# Tuning a nanobody against ABHD10, swap by swap

The target is a Pseudomonadota protein annotated as the mitochondrial palmitoyl-protein thioesterase ABHD10, possibly just one domain of it. Every structure here is computed, and every verdict on binding is a prediction drawn from a modeled interface.

Target sequence: MPDLECPFEFPTPEGRSLRGLLIPPPTSNAPLLVFLSGFRSVHSGYKASAIAAWAAQNGCGCLRFDHLGHGISDGPFEAFRIGRGIEEAAAAIASVLQPGQALVLVGSSMGGWMGLEIARRRLLPVAGLLLIAPATEFIARRLGGALRARNRLSQDAGPCRHARPL

Starting nanobody: DVQLQESGGGLVQAGGSLRLSCAASGSIDKLLMVGWWRQAPGKEREFVARIVNSVPPTLADSVKGRFTISIDSAENTLALQMNRLKPEDTAVYYCFAIRNHDYWGQGTQVTVSS

The two are predicted to dock like this:
Amino acid sequence: MPDLECPFEFPTPEGRSLRGLLIPPPTSNAPLLVFLSGFRSVHSGYKASAIAAWAAQNGCGCLRFDHLGHGISDGPFEAFRIGRGIEEAAAAIASVLQPGQALVLVGSSMGGWMGLEIARRRLLPVAGLLLIAPATEFIARRLGGALRARNRLSQDAGPCRHARPL
Amino acid sequence: DVQLQESGGGLVQAGGSLRLSCAASGSIDKLLMVGWWRQAPGKEREFVARIVNSVPPTLADSVKGRFTISIDSAENTLALQMNRLKPEDTAVYYCFAIRNHDYWGQGTQVTVSS
Repeated sequence: MPDLECPFEFPTPEGRSLRGLLIPPPTSNAPLLVFLSGFRSVHSGYKASAIAAWAAQNGCGCLRFDHLGHGISDGPFEAFRIGRGIEEAAAAIASVLQPGQALVLVGSSMGGWMGLEIARRRLLPVAGLLLIAPATEFIARRLGGALRARNRLSQDAGPCRHARPL
Repeated sequence: DVQLQESGGGLVQAGGSLRLSCAASGSIDKLLMVGWWRQAPGKEREFVARIVNSVPPTLADSVKGRFTISIDSAENTLALQMNRLKPEDTAVYYCFAIRNHDYWGQGTQVTVSS
């Protein structure tokens, strides 16, 4: 099975980069799901990986990345601050979000709180917010029914590049 | 909400330059992402350039080295400086912004003759 994920990197103004993985949406009409990690969690965790796998199977894009000071992202752990983390996450999402693309934020614990703040502060055009419960399959089935993009996958939707035209 | 209005389009010879401007009704510095998309006849709208927050601008490969995007906070405008224009740059150019919604300008025509 080809891996649809490609490296993601977003530099903050201070020169530190957020890093993770992106499944490019297969069409401009496909939703982008974004997994927001919890405190001390990384983009490669079970919940994030399950959401990415679901997105791949259902014709959606998926962005997952580590906050500063976490996982493969820059900076010491002590540099992470949730207020700046919210703004950094919003900017990282904006760097890959295409015009008109439905945006669904997915998170648990701190990541869920961050998603709520992004929506509350109207930083991005959030179409949906999912707080992950232990029943990840339940959430994925409901998301698939509500946001299922037509499966019009083509080879032209291959690996992403950060600067790729939208 | 936010209203965007482009200006500065027109007819120019290949190799020439144009400067597009986009005026915003609200503070442009409060918009998370602002940028330019273009649509050539018979084609889908395509990305040209954007500024996300305070990070360096991103430009499409086809315009790198020729186009520059900038924000003038004092005038509350987004600009696109287009140099060494080619016939392939002929399109309607749209100002675009993201906040709680997508916001589009009305578009301005750029025509590059050979």

Residues are numbered sequentially along each chain, without an antibody numbering scheme.

The nanobody starts out across a target helix and its neighboring loops. Its L32 (CDR1) and V52 (CDR2) cover the helix around target A91 and A94, while R50 hydrogen-bonds to the backbone of target S95. Binder S54 and V55 reach the target's F10–P13 stretch. Binder W37, F96, D102 and W104 surround target P99, and CDR3's I98 and N100 meet target L97, P125 and R122.

All swaps are in the nanobody, and each mutant is built on and compared with the incumbent, the best design so far.

## 1. N100D

Predicted affinity rises with N100D. The CDR3 asparagine already leaned against target R122. Aspartate keeps that contact and adds a salt bridge and a backbone-to-backbone hydrogen bond, which plausibly outweigh binder R99 now sitting near the same positive charge. This mutant becomes the incumbent.

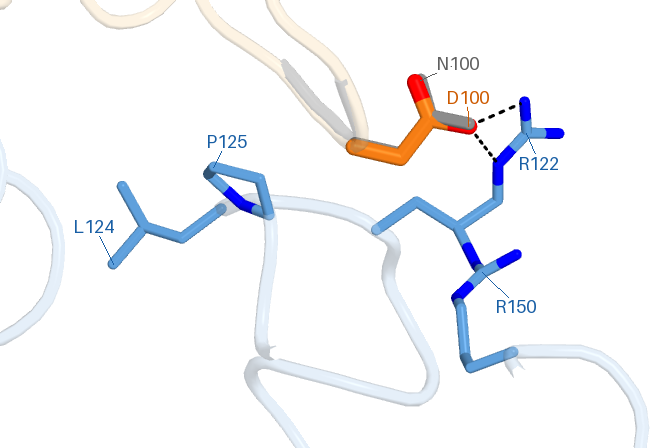
N100D beside target R122, L124 and P125, with the old side chain gray, the new one orange and the target blue. Only one of the repeated predictions is pictured each time, with dashes for its possible hydrogen bonds; the text follows the consensus of the predictions, so the two can differ.

## 2. P56F

P56F is predicted to be neutral. The CDR2 proline made no lasting contact, whereas phenylalanine lies along target F10, P11, T12 and P13. Binder V55 loses its hold on that same stretch, however, so one contact seems to replace another. The incumbent stays.

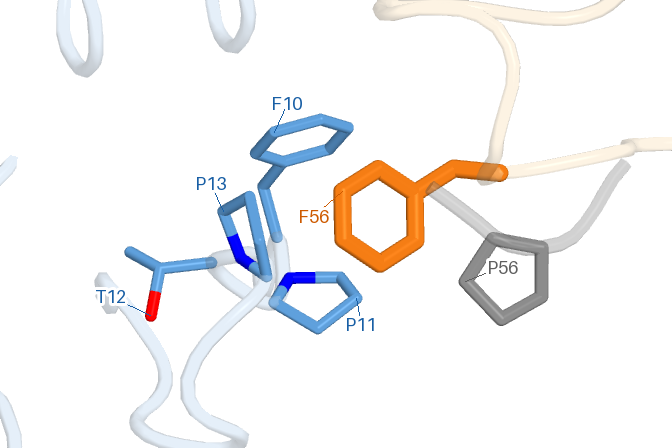
P56F with target F10, P11, T12 and P13.

## 3. R50K + V55D + F96W

For R50K + V55D + F96W, predicted affinity falls sharply. Lysine keeps the hydrogen bond to target S95 but loses arginine's packing there, and tryptophan still meets target P99. Aspartate at 55 retains only target F10, giving up P11 and P13. A charge on that nonpolar patch may be costly, though no swap is tested alone.

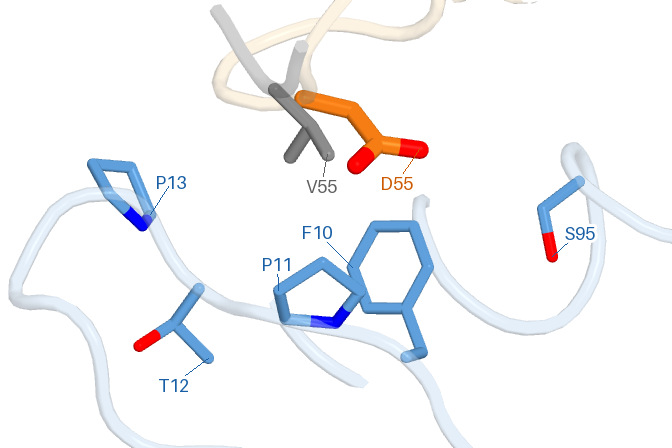
V55D with target F10 through P13 and S95.

## 4. L32R

L32R is predicted to bind much worse. Arginine gains a salt bridge to target E87 and still touches A90, A91 and A94, but it loses leucine's contact with target L124. Binder D102 also slips off target P99. An exposed ion pair is probably poor compensation for disturbing a snug hydrophobic fit.

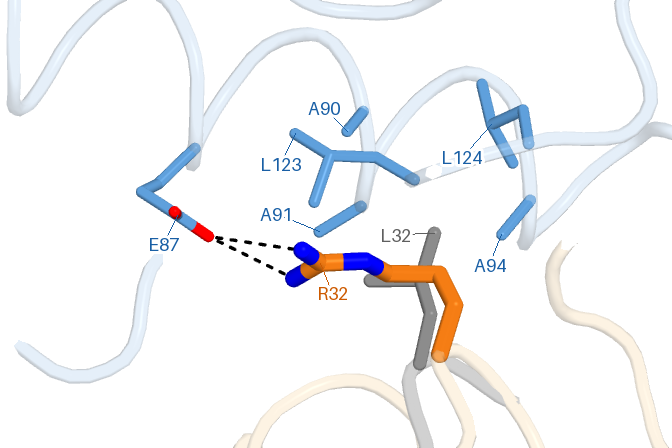
L32R with target E87, A90, A91, A94 and L124.

## 5. R99W

Predicted affinity decreases steeply with R99W. The swap removes a positive charge near target R122, but tryptophan only grazes the R122–P125 loop, and binder D102 loses its packing against target P99. The bulky ring may unsettle CDR3, although the contacts hardly explain so large a drop.

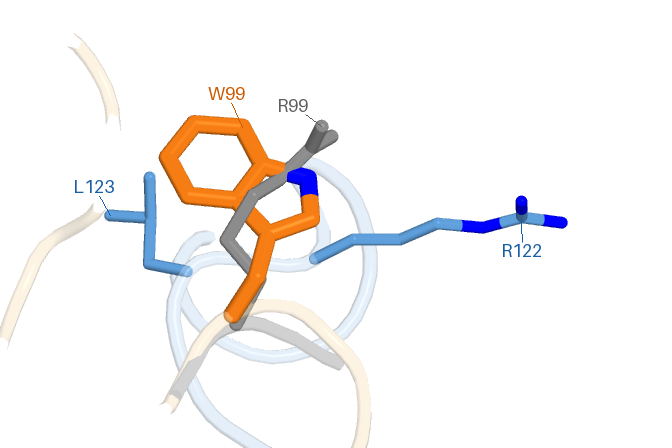
R99W near target R122 and L123.

## 6. V52S

V52S is predicted to be strongly deleterious. Valine nestled among target F10, A91, A94 and S95, and the small, polar serine holds none of them. The nanobody repositions, and its V55 loses target P13. Valine's branched hydrocarbon appears to anchor CDR2.

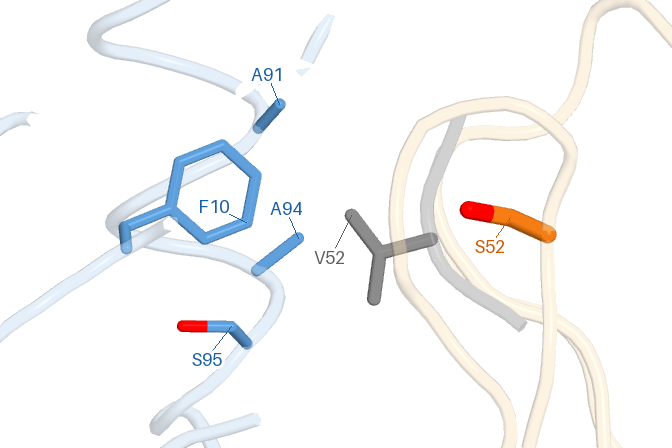
V52S with target F10, A91, A94 and S95.

## 7. V52G

With V52G, predicted affinity is far lower. Glycine gives up the same contacts, while binder R50 loses its packing against target S95 and binder V55 lets go of target P11 and P13. Since glycine and serine both suffer, the likely problem is the space left unfilled.

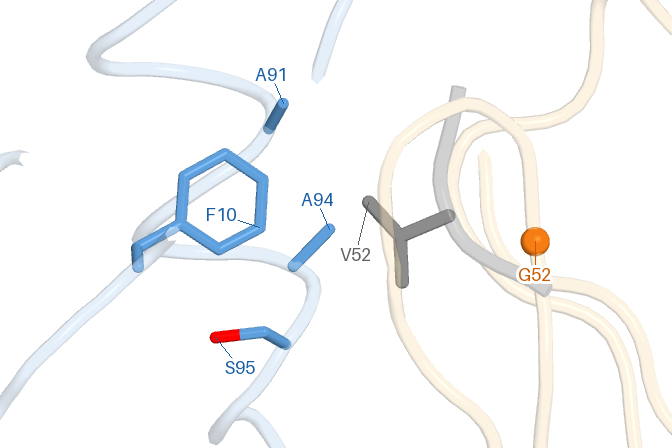
V52G with target F10, A91, A94 and S95.

## 8. I98M + R99N + D100A

Predicted affinity increases with I98M + R99N + D100A. Methionine takes over isoleucine's contacts with target L97 and P125, and asparagine removes the positive charge beside target R122. Alanine gives up the salt bridge but keeps the packing and backbone hydrogen bond to R122.

Elsewhere, binder H101 gains a hydrogen bond to R122, and binder R50 adds bonds to the backbone of target A94 and L97. The credit cannot be divided, but the salt bridge is evidently dispensable in this setting. All three swaps carry forward.

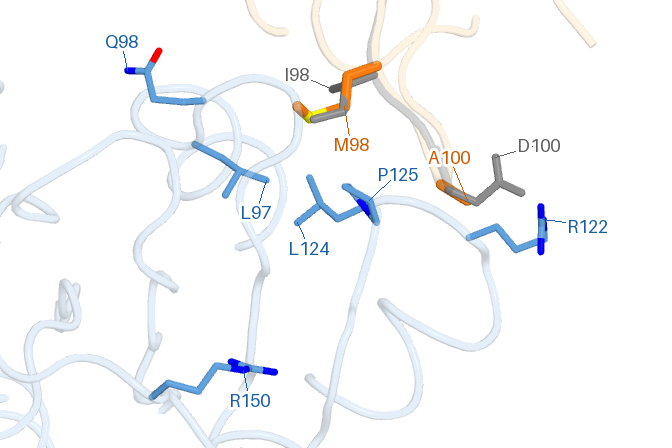
D100A and I98M with target L97, Q98, R122, L124 and P125.

## 9. L32N + M98Y + N99D

L32N + M98Y + N99D is predicted to bind far worse. The model finds no reliable placement, so the new contacts are unknown. Asparagine puts a polar group where leucine covered the target's alanines and L124, and tyrosine may crowd target L97 and P125. Aspartate's role is unclear.

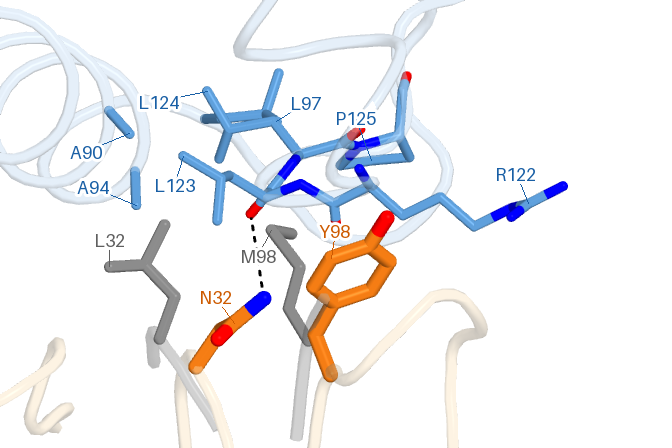
M98Y and L32N with target A90, A94, L97 and R122 through P125.

## 10. R50Y + V55T + N99G

Predicted affinity falls a long way with R50Y + V55T + N99G. Tyrosine keeps arginine's hydrogen bond to target S95 but loses those to A94 and L97. Threonine touches target F10 and P13, and glycine, like asparagine, only skims the R122 loop. The nanobody moves, and its H101 releases target R122. The thinner hydrogen-bond network is one possible cause.

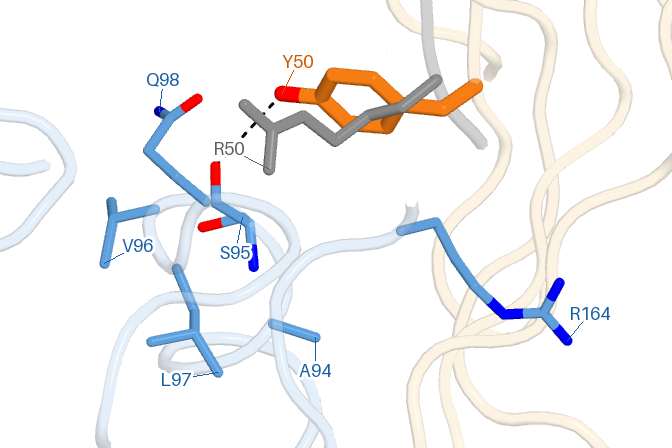
R50Y with target A94 through Q98.

## 11. V52F + S54R + A100L

V52F + S54R + A100L is predicted to be highly deleterious, and it yields no trustworthy binding arrangement. Phenylalanine may be too large for valine's niche between target F10 and the helix. Arginine near target P13 and leucine beside target R122 add bulk too, so the blame remains shared.

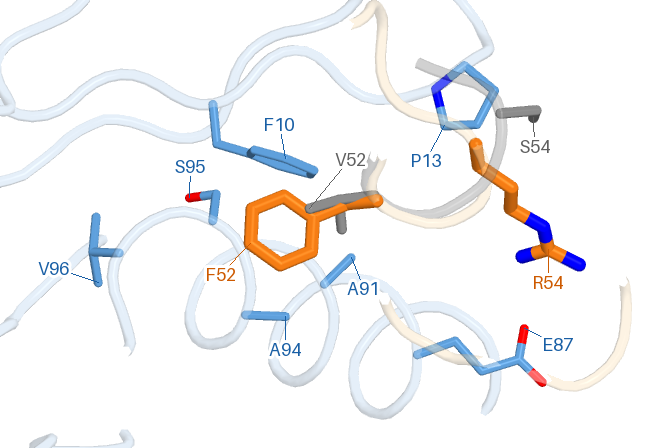
V52F and S54R laid onto the incumbent's pose, with target F10, P13, A91, A94 and S95.

## 12. L32I + V55Y + P56F

Predicted affinity is higher with L32I + V55Y + P56F. Isoleucine preserves leucine's contacts with target A90, A91, A94 and L124. Valine at 55 touched only target F10 in the incumbent, but tyrosine covers F10, T12 and P13 and hydrogen-bonds to the P11 backbone. Phenylalanine at 56 adds packing against target F10 and P11.

Binder N53 also reaches target A91, while R50 loses its bond to target A94. P56F was neutral alone in an earlier background, and here the two rings seem to share the patch, though L32I may also contribute. This is the new incumbent.

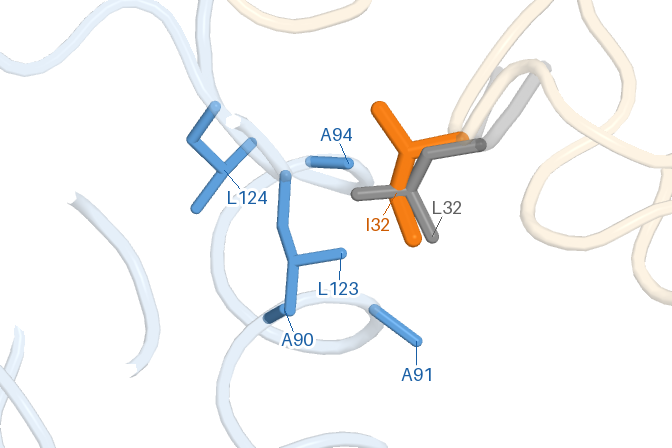
L32I with target A90, A91, A94, L123 and L124.

## 13. F56L + A100L + H101Y

F56L + A100L + H101Y is predicted to bind worse. Leucine at 56 still contacts target F10 and P11. Leucine at 100 rests against target R122 but loses the backbone hydrogen bond, and tyrosine at 101 loses histidine's bond to that residue. A looser grip on R122 could contribute, as could the missing ring at 56.

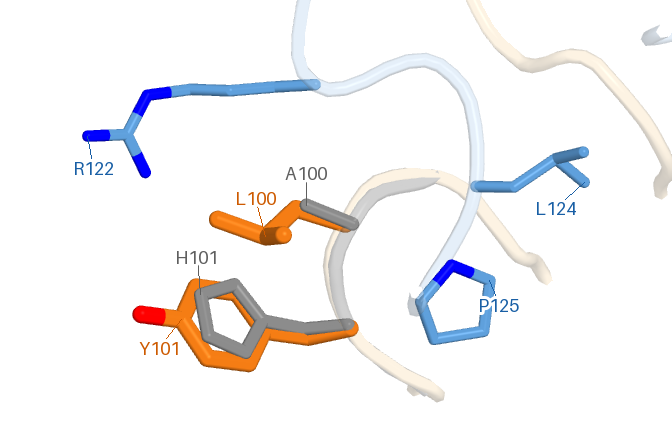
A100L and H101Y with target R122, L124 and P125.

## 14. R50W + N53E + Y55E

Predicted affinity decreases drastically for R50W + N53E + Y55E, and the complex cannot be modeled with confidence. Tryptophan replaces the arginine that bonded to target S95. The glutamates put charge where the incumbent touched target A91 and the F10–P13 patch, both largely nonpolar. Any of these could be responsible.

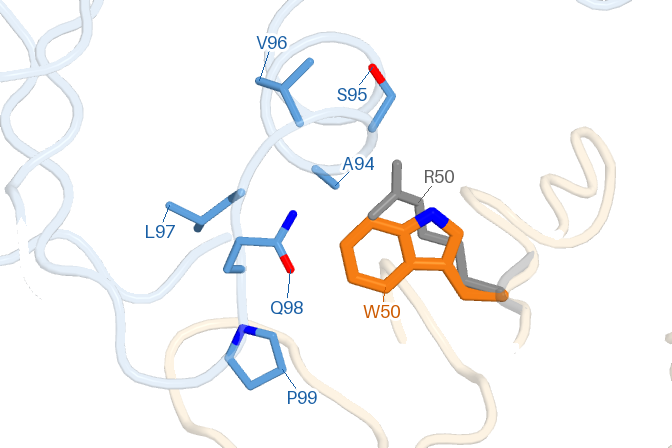
R50W laid onto the incumbent's pose, with target A94 through P99.

## 15. F96Y + N99P + D102Y

With F96Y + N99P + D102Y, predicted affinity is much lower. Both tyrosines still touch target P99, but aspartate's hydrogen bond to the backbone of target G100 is gone. The new binder proline only brushes target R122 and L123 and may constrain CDR3. The nanobody sits differently, and its N53 leaves target A91.

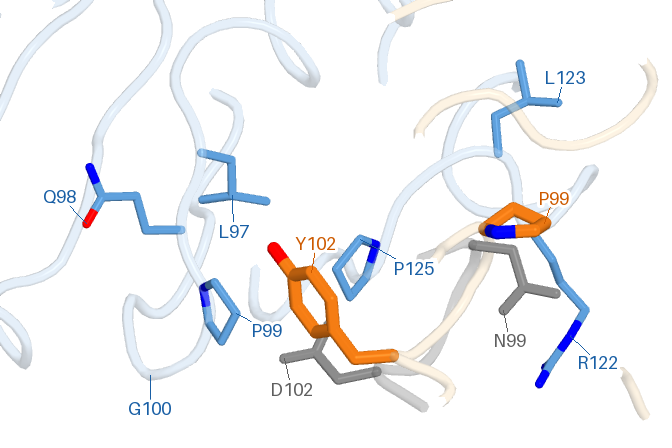
D102Y and N99P with target L97 through G100, R122, L123 and P125.

## 16. I32L + R50E + F96L

I32L + R50E + F96L is predicted to be severely deleterious, with no dependable pose to inspect. Leucine at 32 served in earlier incumbents, so suspicion falls on the other swaps. Glutamate cannot donate arginine's hydrogen bond to the target S95 backbone, and leucine at 96 removes a ring from beside target P99.

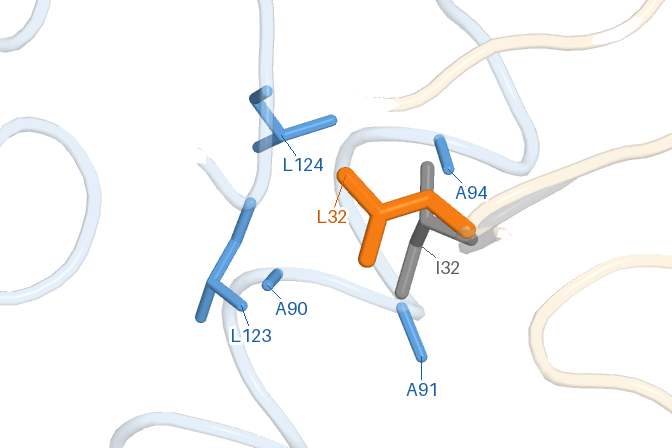
I32L laid onto the incumbent's pose, with target A90, A91, A94, L123 and L124.

## 17. K30S

Predicted affinity is essentially unchanged by K30S. Neither lysine nor serine at this CDR1 position engages the target consistently, so there is apparently little to gain or lose. The incumbent keeps its lysine.

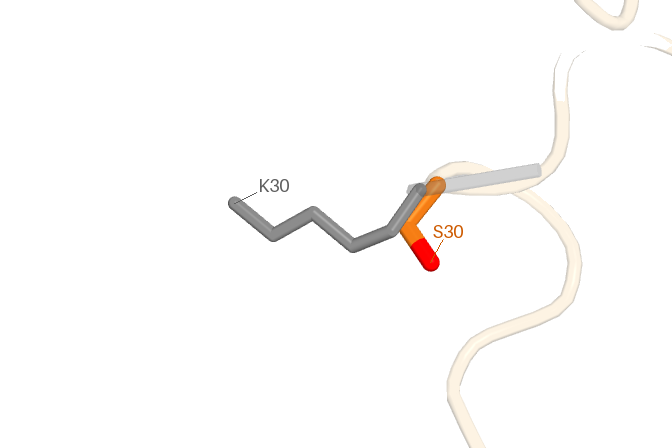
K30S, with no target residue close enough to draw.

## 18. H101W

H101W is predicted to be neutral. Tryptophan gives up histidine's hydrogen bond to target R122 and only lightly touches target P125. That bond therefore seems to matter little on its own, which makes it an unlikely explanation for the drops in mutants 10 and 13. The incumbent stands.

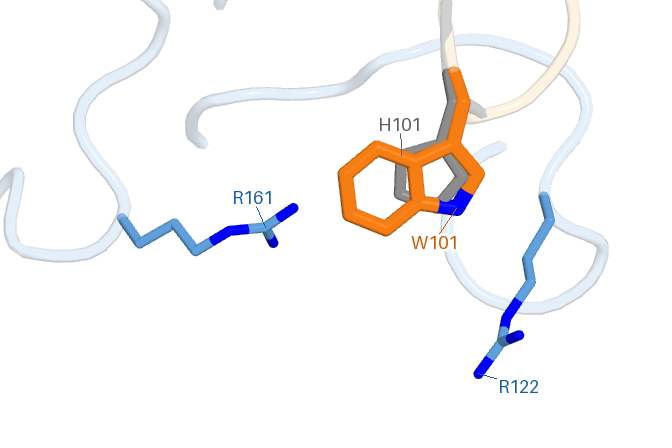
H101W with target R122 and R161.

## The best design

Mutant 12 is the overall best, differing from the start by L32I + V55Y + P56F + I98M + R99N + N100A. It is predicted to bind far better than the starting nanobody, through a confidently modeled interface.

Final nanobody: DVQLQESGGGLVQAGGSLRLSCAASGSIDKLIMVGWWRQAPGKEREFVARIVNSYFPTLADSVKGRFTISIDSAENTLALQMNRLKPEDTAVYYCFAMNAHDYWGQGTQVTVSS

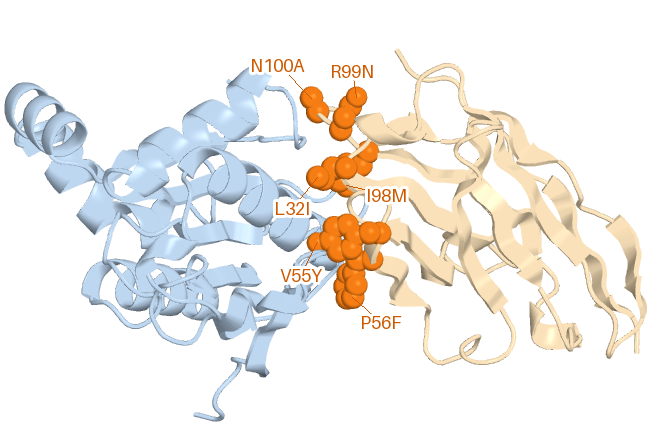
The final complex, with the target pale blue, the binder pale orange and the changed side chains as orange spheres.

## What this target wants

The predictions favor aliphatic side chains over the target's A90–S95 helix: leucine or isoleucine at binder position 32 and valine at 52. These have the clearest evidence, since a charge at 32 or a smaller residue at 52 is enough alone to lower predicted affinity sharply.

Against target F10–P13, they favor aromatic rings at 55 and 56, and against L97 and P125, methionine or isoleucine at 98. Beside target R122, a small residue at 100 that keeps the backbone hydrogen bond fits well, with or without a salt bridge. The best design also retains R50 for the target S95 backbone, D102 for the G100 backbone, and W37, F96 and W104 around target P99. Every mutant replacing R50, F96 or D102 fares poorly, though always alongside other swaps.

Positions 30 and 101 look tolerant. The predictions argue against tryptophan at 99, against emptying the niche at 52 and, more tentatively, against overfilling it or placing acidic residues on the target's nonpolar patches.